Target, ribosome-binding factor A from Clostridium novyi: MARYRLGRINEEVKKEISNIIRDDIHDPRLTGMVSVTRVEVTNDLRYAKVFISIFGSDESKTETLEALKSSAGFIRREVGHRVKLRYTPEILLELDESIEHGMHINDLLSNLKEKKRNDNR

Starting binder, a nanobody (VHH): EVQLVESGGGLVQPGGSLRLSCAASGFTVDDYTMGWFRQAPGQEREFVALIKPDSDSTDYSDSAKGRFTISRDNAKNTVYLQMNSLKPEDTGVYFCAATLRTGRGRGYVDELYWGQGTQVTVSS

A model of the two together, with the target as the first chain:
């Protein structure tokens, strides 16, 4: 099924992007704590939506986001070398703020429940 | 198996001090960015401090800067948060976190790994 193959691609791309950010980006603005929370590669393999969470002071978050954006071409090139896809997708970085609600597990209902309570206060 | 176990929380008067500990197992604390977060009742979990691998580079929230110090002891595989000049607004559950590769299920491959938390209460 195409769904299983695309799911494997998403996981492989996520793995390699996480490694690249941790080990291979040497931009001094990369000062915050970064987690790649998920990757969604489009069915035509043209784009990879890369969801990231950044933690740190407001200054560190801004600097880290700028570093990652300026490194998008480098990240794409490294993904192409490491993942061996027919097309190397263009990297689209998106912030994922759901982690800020203490999600350690794969249960989004707990986060929605906690956010709903906070909103009602 | 990855575990983070916080300890050192308690009840303290305003102006007091506490030292929190985060004992890690299943990985080496100097290989990953480690952080402290806190959550007051009815509030979202917020960043407090982080420490980067190798360089001991640190970052703090505005509310923690100048009062809190994050550090690590590689021999004990433990991260600390020294909290001085505590205020009632510092009350909450304090969580240790690490950026780990989990390699787990769909949609949740790389996420922060959290401990269970330790309660800090600052009140007169």

The site centres on the target's Met33–Thr37 strand and on Phe55 in another strand, bordered by the Leu30–Gly32 and Gly56–Ser57 loops and a helical face running from Lys14 to Arg22. In the starting complex, binder residues Thr33, Phe37, Thr99 and Leu112 gather around target Met33, with Phe37 and Leu112 also covering target Phe55. Numbering is sequential along each chain and follows no antibody scheme.

Every statement about binding rests on a prediction, and the structures too are computed rather than measured. Each candidate is compared with the parent sequence, the best design up to that point.

## Candidate 1: Asp59His

Asp59His, in CDR2, makes the nanobody less likely to bind, by the model. The aspartate hydrogen-bonds to target Ser57 and Ser60, including the backbone of Ser57, whereas the histidine variant cannot be placed reliably. A compact carboxylate probably suits this cluster of donors better than a bulky ring. Asp59 stays.

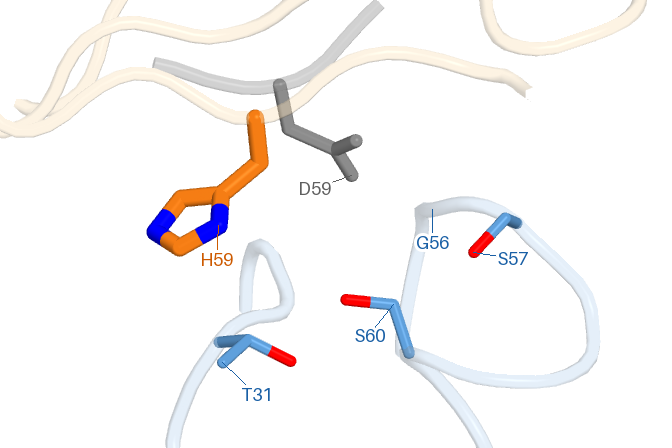
Asp59His beside target Thr31, Gly56, Ser57 and Ser60, with the old side chain gray, the new one orange and target residues blue. Throughout, dashed lines are the polar contacts of just the one model drawn; the text follows the consensus of the predictions, so the two can differ.

## Candidate 2: Arg101Gly

With Arg101Gly in CDR3, the model rates binding as more likely. The arginine holds a positive charge close to target Arg22; glycine only grazes target Asn19 and Arg22, and the binder shifts. Relief of repulsion may contribute, as may the removal of a side chain from beside the helix. This candidate becomes the parent sequence.

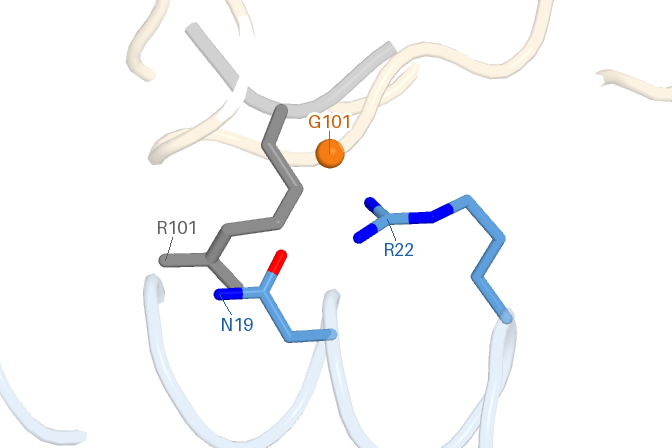
Arg101Gly near target Asn19 and Arg22, with the old binder laid onto the new pose.

## Candidate 3: Lys52Tyr

The CDR2 mutation Lys52Tyr leaves the design far less likely to bind in the prediction. Lysine lies at the edge of the target's Leu30–Gly32 loop, in only light contact, and with tyrosine no dependable pose emerges. A rigid aromatic ring may not fit where a flexible chain does. The mutation is dropped.

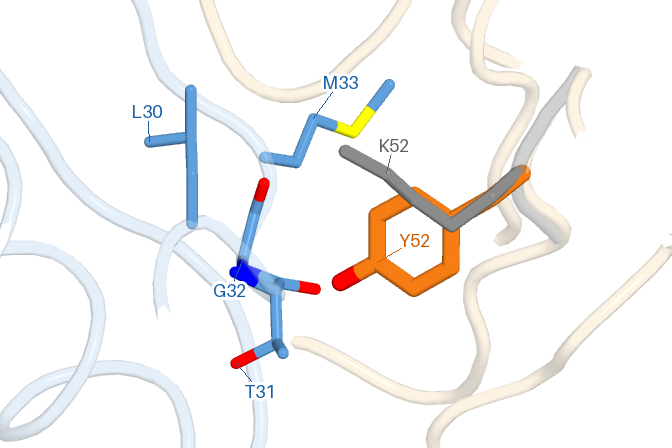
Lys52Tyr beside target Leu30 to Met33, with the variant laid onto the earlier design's pose.

## Candidate 4: Lys52Ser

Lys52Ser also lowers the modelled likelihood of binding. Serine keeps no consistent contact with the target, and the pose moves. Since a small residue falls short as well as a large one, bulk is unlikely to be the whole explanation: the reach and amino group of lysine may suit the target loop's backbone carbonyls. Lys52 is retained.

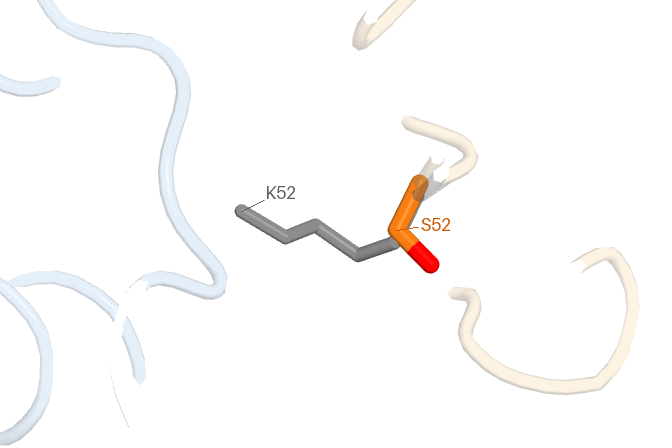
Lys52Ser, with the old binder laid onto the new pose and no target residue close enough to draw.

## Candidate 5: Leu112Ala

By the model, binding is less likely after Leu112Ala in CDR3. Leucine rests against target Met33 and Phe55, while the alanine variant has no well-defined placement. Shortening the side chain presumably leaves part of this hydrophobic patch uncovered. The parent sequence is unchanged.

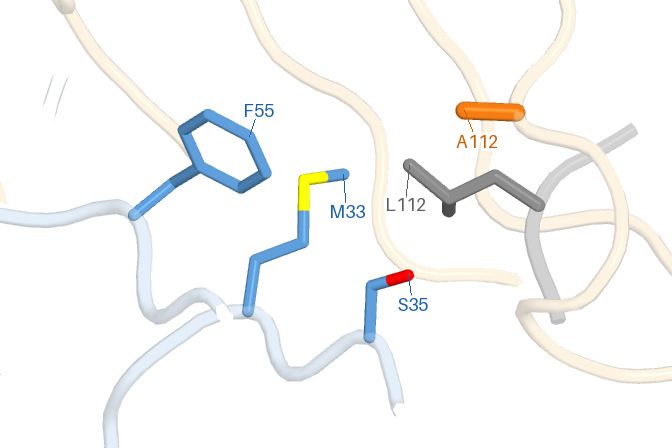
Leu112Ala with target Met33, Ser35 and Phe55.

## Candidate 6: Asp59Thr

Asp59Thr gives a candidate predicted to be less likely to bind. The hydrogen bonds to target Ser57 and Ser60 give way to faint contact with those residues and Thr31. In the shifted pose, binder Glu44 hydrogen-bonds to target His101 and binder Trp114 meets target Met103, but these gains apparently do not replace what the carboxylate provides. Asp59 is again kept.

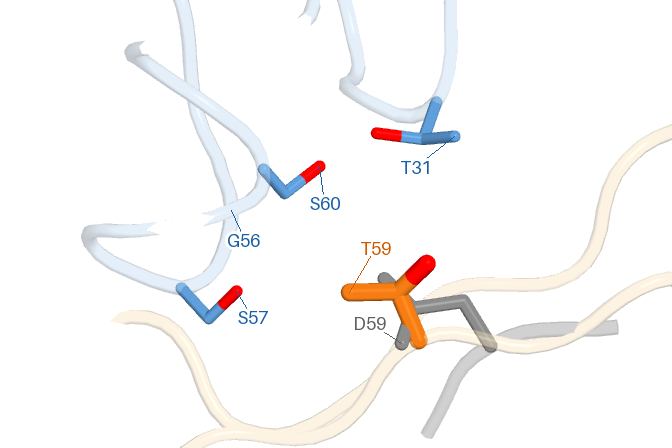
Asp59Thr with target Thr31, Gly56, Ser57 and Ser60.

## Candidate 7: Thr99Gln

Thr99Gln, in CDR3, makes the nanobody more likely to bind, by the model. Threonine contacts only target Met33; glutamine keeps that contact, reaches target Val34 and hydrogen-bonds to its backbone. The longer amide seems well matched to the strand's exposed peptide groups.

Elsewhere, binder Lys52 gains a hydrogen bond to the backbone of target Leu30 and lies against Thr31, while the backbone of binder Leu100 bonds to target Arg22. The mutation joins Arg101Gly in the parent sequence.

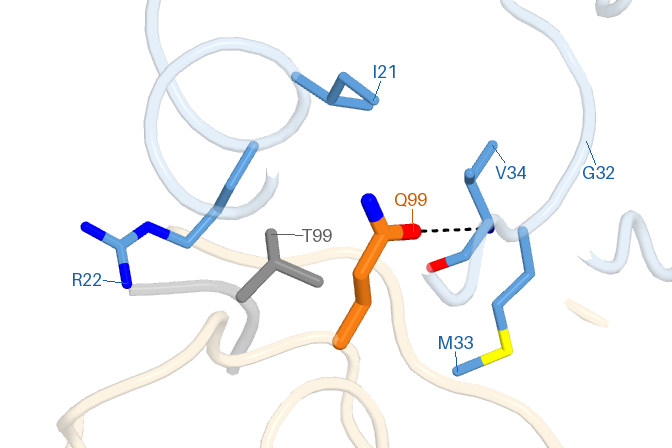
Thr99Gln among target Ile21, Arg22, Gly32, Met33 and Val34.

## Candidate 8: Gly101Gln

The model finds the Gly101Gln candidate far less likely to bind. Glycine skims target Ser18, Asn19 and Arg22, whereas glutamine brushes only Arg22. The binder moves, parting its Gln99 from target Val34 and its Thr102 from target Lys15. Because glutamine is neutral, the result suggests a need for space or backbone flexibility here, beyond avoiding positive charge. Gly101 stays.

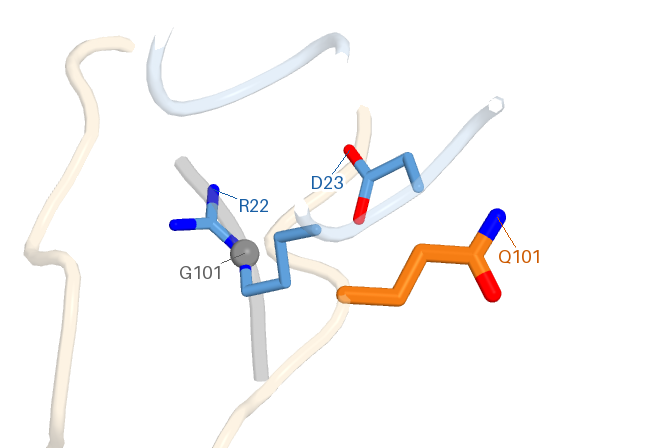
Gly101Gln near target Arg22 and Asp23, with the old binder laid onto the new pose.

## Candidate 9: Glu111Ser

After Glu111Ser in CDR3, binding is far more likely according to the model. Glutamate leans on target Ser18 in the helix; serine instead sits against target Val36 and hydrogen-bonds to its backbone. Binder Asp110 gains a main-chain hydrogen bond with the same valine's backbone, and binder Thr102 reaches target Lys14, although binder Leu112 leaves target Phe55. A small hydroxyl side chain plausibly lets CDR3 draw close enough to pair with the strand. The mutation is carried forward.

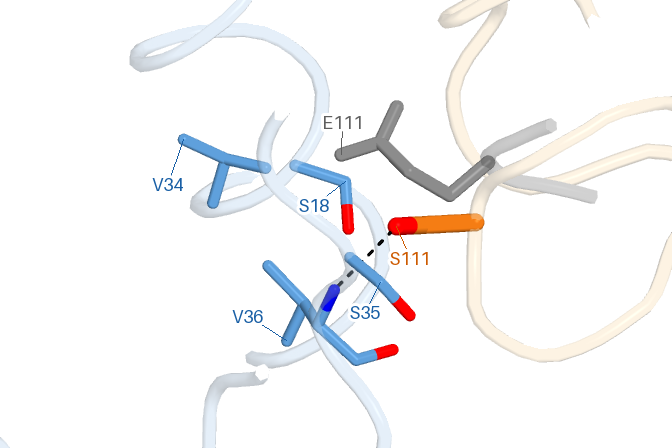
Glu111Ser with target Ser18, Val34, Ser35 and Val36.

## Candidate 10: Asp110Asn

Asp110Asn leaves the predicted likelihood of binding about the same. Either CDR3 residue hydrogen-bonds through its backbone to target Ser35 and Val36 and lies against Thr37. Those bonds do not use the carboxylate, which probably explains why the charge is dispensable. The parent sequence keeps Asp110.

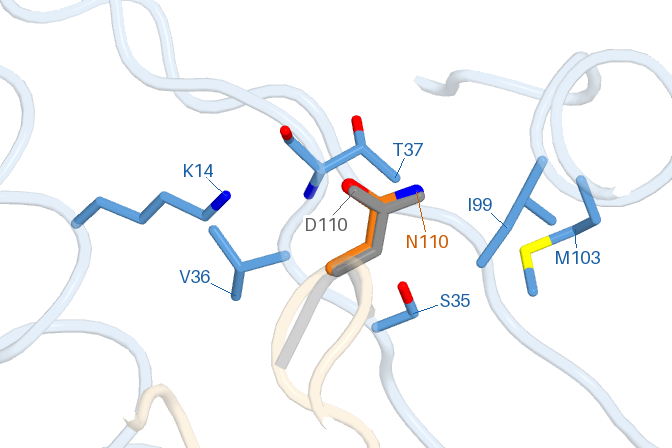
Asp110Asn with target Lys14, Ser35, Val36, Thr37, Ile99 and Met103.

## Candidate 11: Tyr32Val

With Tyr32Val in CDR1, the design is about as likely to bind as its parent, by the model. Valine rests against target Arg22 just as tyrosine does, so this contact does not appear to require an aromatic ring. The mutation is not adopted.

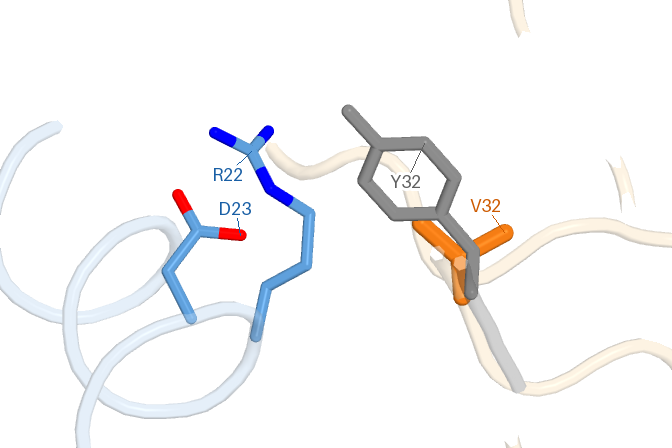
Tyr32Val beside target Arg22 and Asp23.

## Candidate 12: Gly35Glu

Gly35Glu, in CDR1, sharply reduces the computed likelihood of binding. Glycine makes only marginal contact with target Met33, and the glutamate variant yields no trustworthy pose. A likely cause is the intrusion of a long, charged side chain into the largely nonpolar surroundings of that methionine. Gly35 remains.

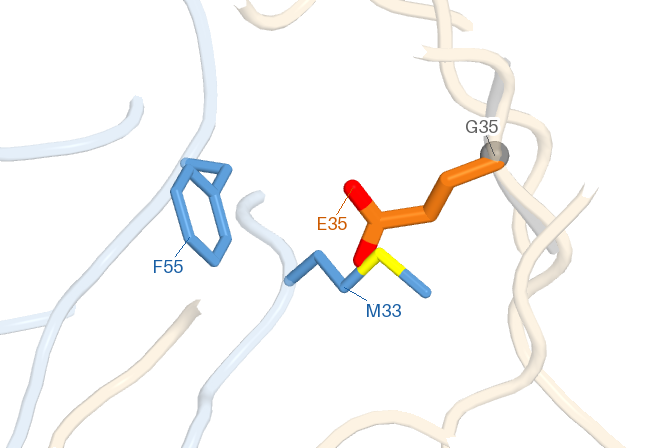
Gly35Glu near target Met33 and Phe55, with the variant laid onto the earlier design's pose.

## Candidate 13: Gly101Asn

Binding becomes far less likely, by the model, with Gly101Asn. Where glycine only skims the helix, asparagine hydrogen-bonds to the backbone of target Lys15, and binder Gln99 and Leu112 pick up target Met33 and Phe55, respectively. However, binder Asp110 loses its backbone bonds to target Ser35 and Val36, and binder Thr102 leaves target Lys14. The added side chain seems to cost the loop its strand pairing, so Gly101 is kept.

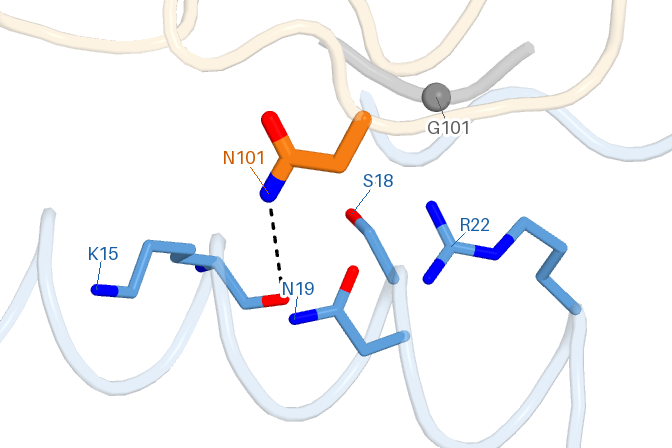
Gly101Asn with target Lys15, Ser18, Asn19 and Arg22.

## Candidate 14: Tyr32Gln

The model sees little difference in the likelihood of binding with Tyr32Gln. Glutamine preserves the contact that tyrosine makes with target Arg22. Aromatic, branched and polar residues thus perform alike, suggesting a permissive position. Tyr32 stays in the parent sequence.

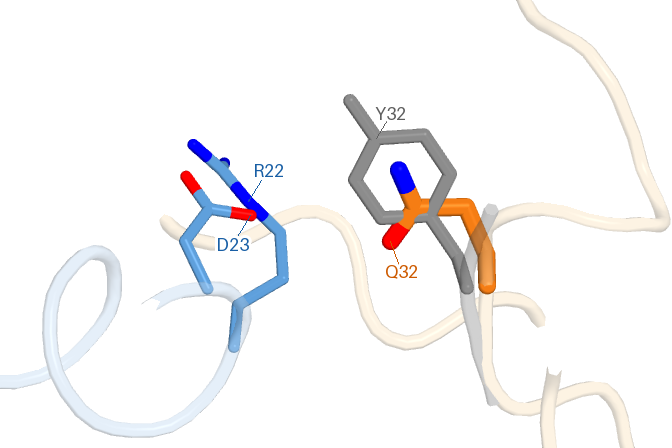
Tyr32Gln beside target Arg22 and Asp23.

## Candidate 15: Ala98Phe

Ala98Phe, in CDR3, is predicted to make binding far less likely. Despite its size, phenylalanine has no more than the glancing contact with target Met33 that alanine has. Binder Thr102 trades its contact with target Lys14 for a backbone hydrogen bond to Asn19, and binder Leu112 regains target Phe55. These changes do not explain so large a decline, though the ring may crowd the binder's own loop. Ala98 is retained.

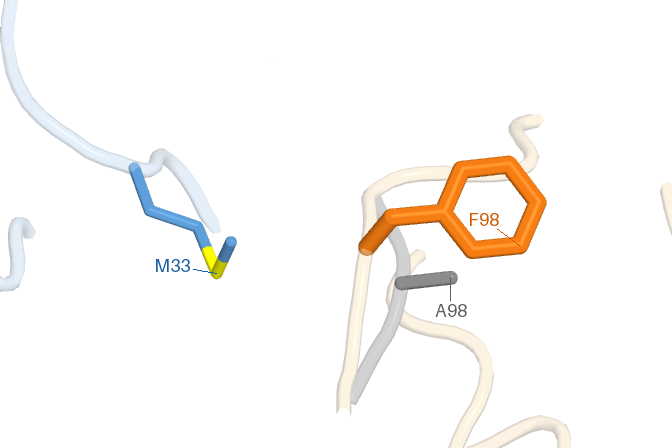
Ala98Phe near target Met33.

## Candidate 16: Ser111Ile

The Ser111Ile candidate is far less likely to bind, in the model's estimate. Isoleucine meets target Ser35 but lacks the hydrogen bond that serine makes to Val36. The pose shifts, and binder Asp110 loses both its main-chain bond to target Val36 and its contact with Thr37. Renewed packing of binder Gln99 and Leu112 against target Met33 and Phe55 does not compensate. Together with the glutamate result, this points to a need for a small polar residue, and Ser111 stays.

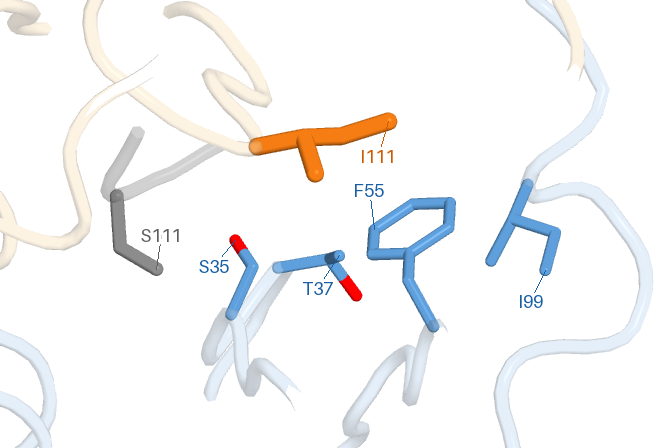
Ser111Ile with target Ser35, Thr37, Phe55 and Ile99, with the old binder laid onto the new pose.

## Candidate 17: Gln99Leu

With Gln99Leu, the modelled likelihood of binding falls steeply. Glutamine contacts target Val34 and hydrogen-bonds to its backbone; leucine lies against target Met33, and the nanobody adopts a different pose. Like threonine, leucine offers packing without that bond, suggesting that the position needs both reach and a polar tip. The parent sequence keeps Gln99.

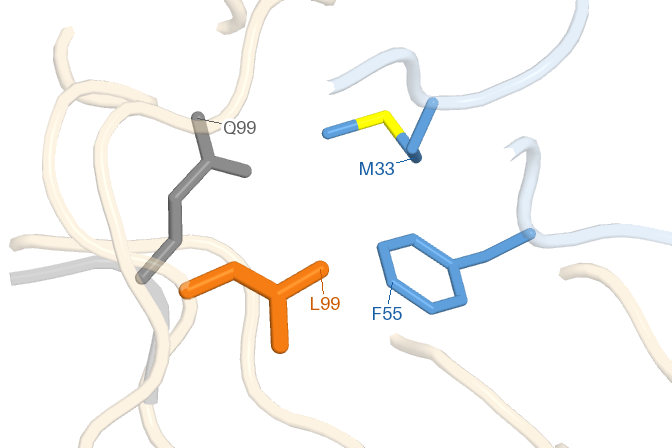
Gln99Leu near target Met33 and Phe55, with the old binder laid onto the new pose.

## Candidate 18: Leu100Ala

Leu100Ala, in CDR3, makes the design less likely to bind, by the model. The hydrogen bond from the leucine's backbone to target Arg22 fades to slight contact, and binder Thr102 loses target Lys14. Alanine has the same backbone groups, so the effect is probably indirect, with leucine helping to hold the loop's shape. The mutation is set aside.

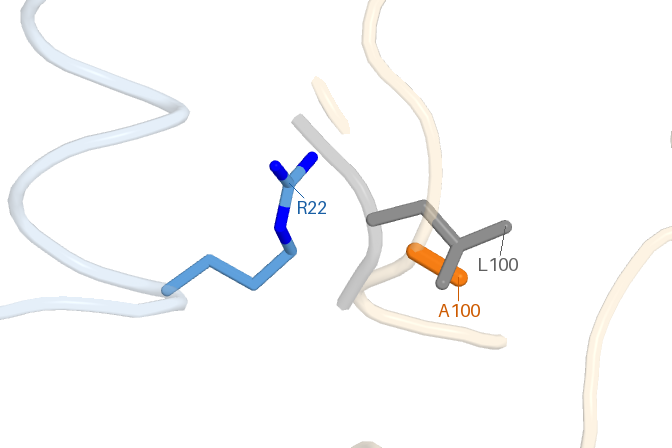
Leu100Ala beside target Arg22.

## Final design

The best design overall is candidate 9, which carries Thr99Gln, Arg101Gly and Glu111Ser. By the model, it is far more likely to bind than the starting nanobody, and its interface is predicted with confidence.

Final sequence: EVQLVESGGGLVQPGGSLRLSCAASGFTVDDYTMGWFRQAPGQEREFVALIKPDSDSTDYSDSAKGRFTISRDNAKNTVYLQMNSLKPEDTGVYFCAAQLGTGRGRGYVDSLYWGQGTQVTVSS

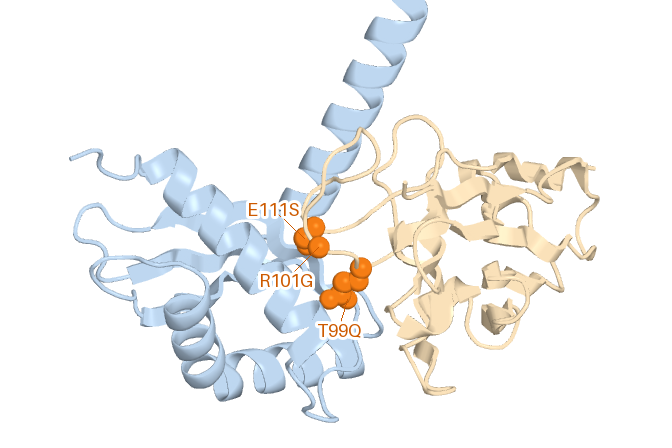
The whole final complex, with the target pale blue, the binder pale orange and the side chains that differ from the start as orange spheres.

## What the target asks of a binder

The predictions favor a CDR3 that hydrogen-bonds along the backbone of the target's Val34–Val36 stretch. In the binder, this calls for a long amide at position 99, a small hydroxyl residue at 111 and a well-placed main chain at 110, where aspartate and asparagine serve equally. Beside the target helix, glycine is preferred at binder position 101 and leucine over alanine at 100, while position 32 accepts varied side chains.

Outside that pairing, the model favors hydrophobic cover for target Met33 and Phe55, supplied in part by binder Phe37, Phe47 and Leu112, of which only Leu112 is varied here. The target's loops take polar partners: binder Asp59 for target Ser57 and Ser60, and binder Lys52 for the backbone of target Leu30 and Gly32.

The predictions disfavor glutamate at binder position 35, an aromatic ring at 52 or 98, larger residues at 101 or 111, and shortening of Lys52, Leu100 or Leu112. They also weigh against mutations that gain a contact elsewhere at the expense of the hydrogen bonds to the target strand or to target Ser57 and Ser60.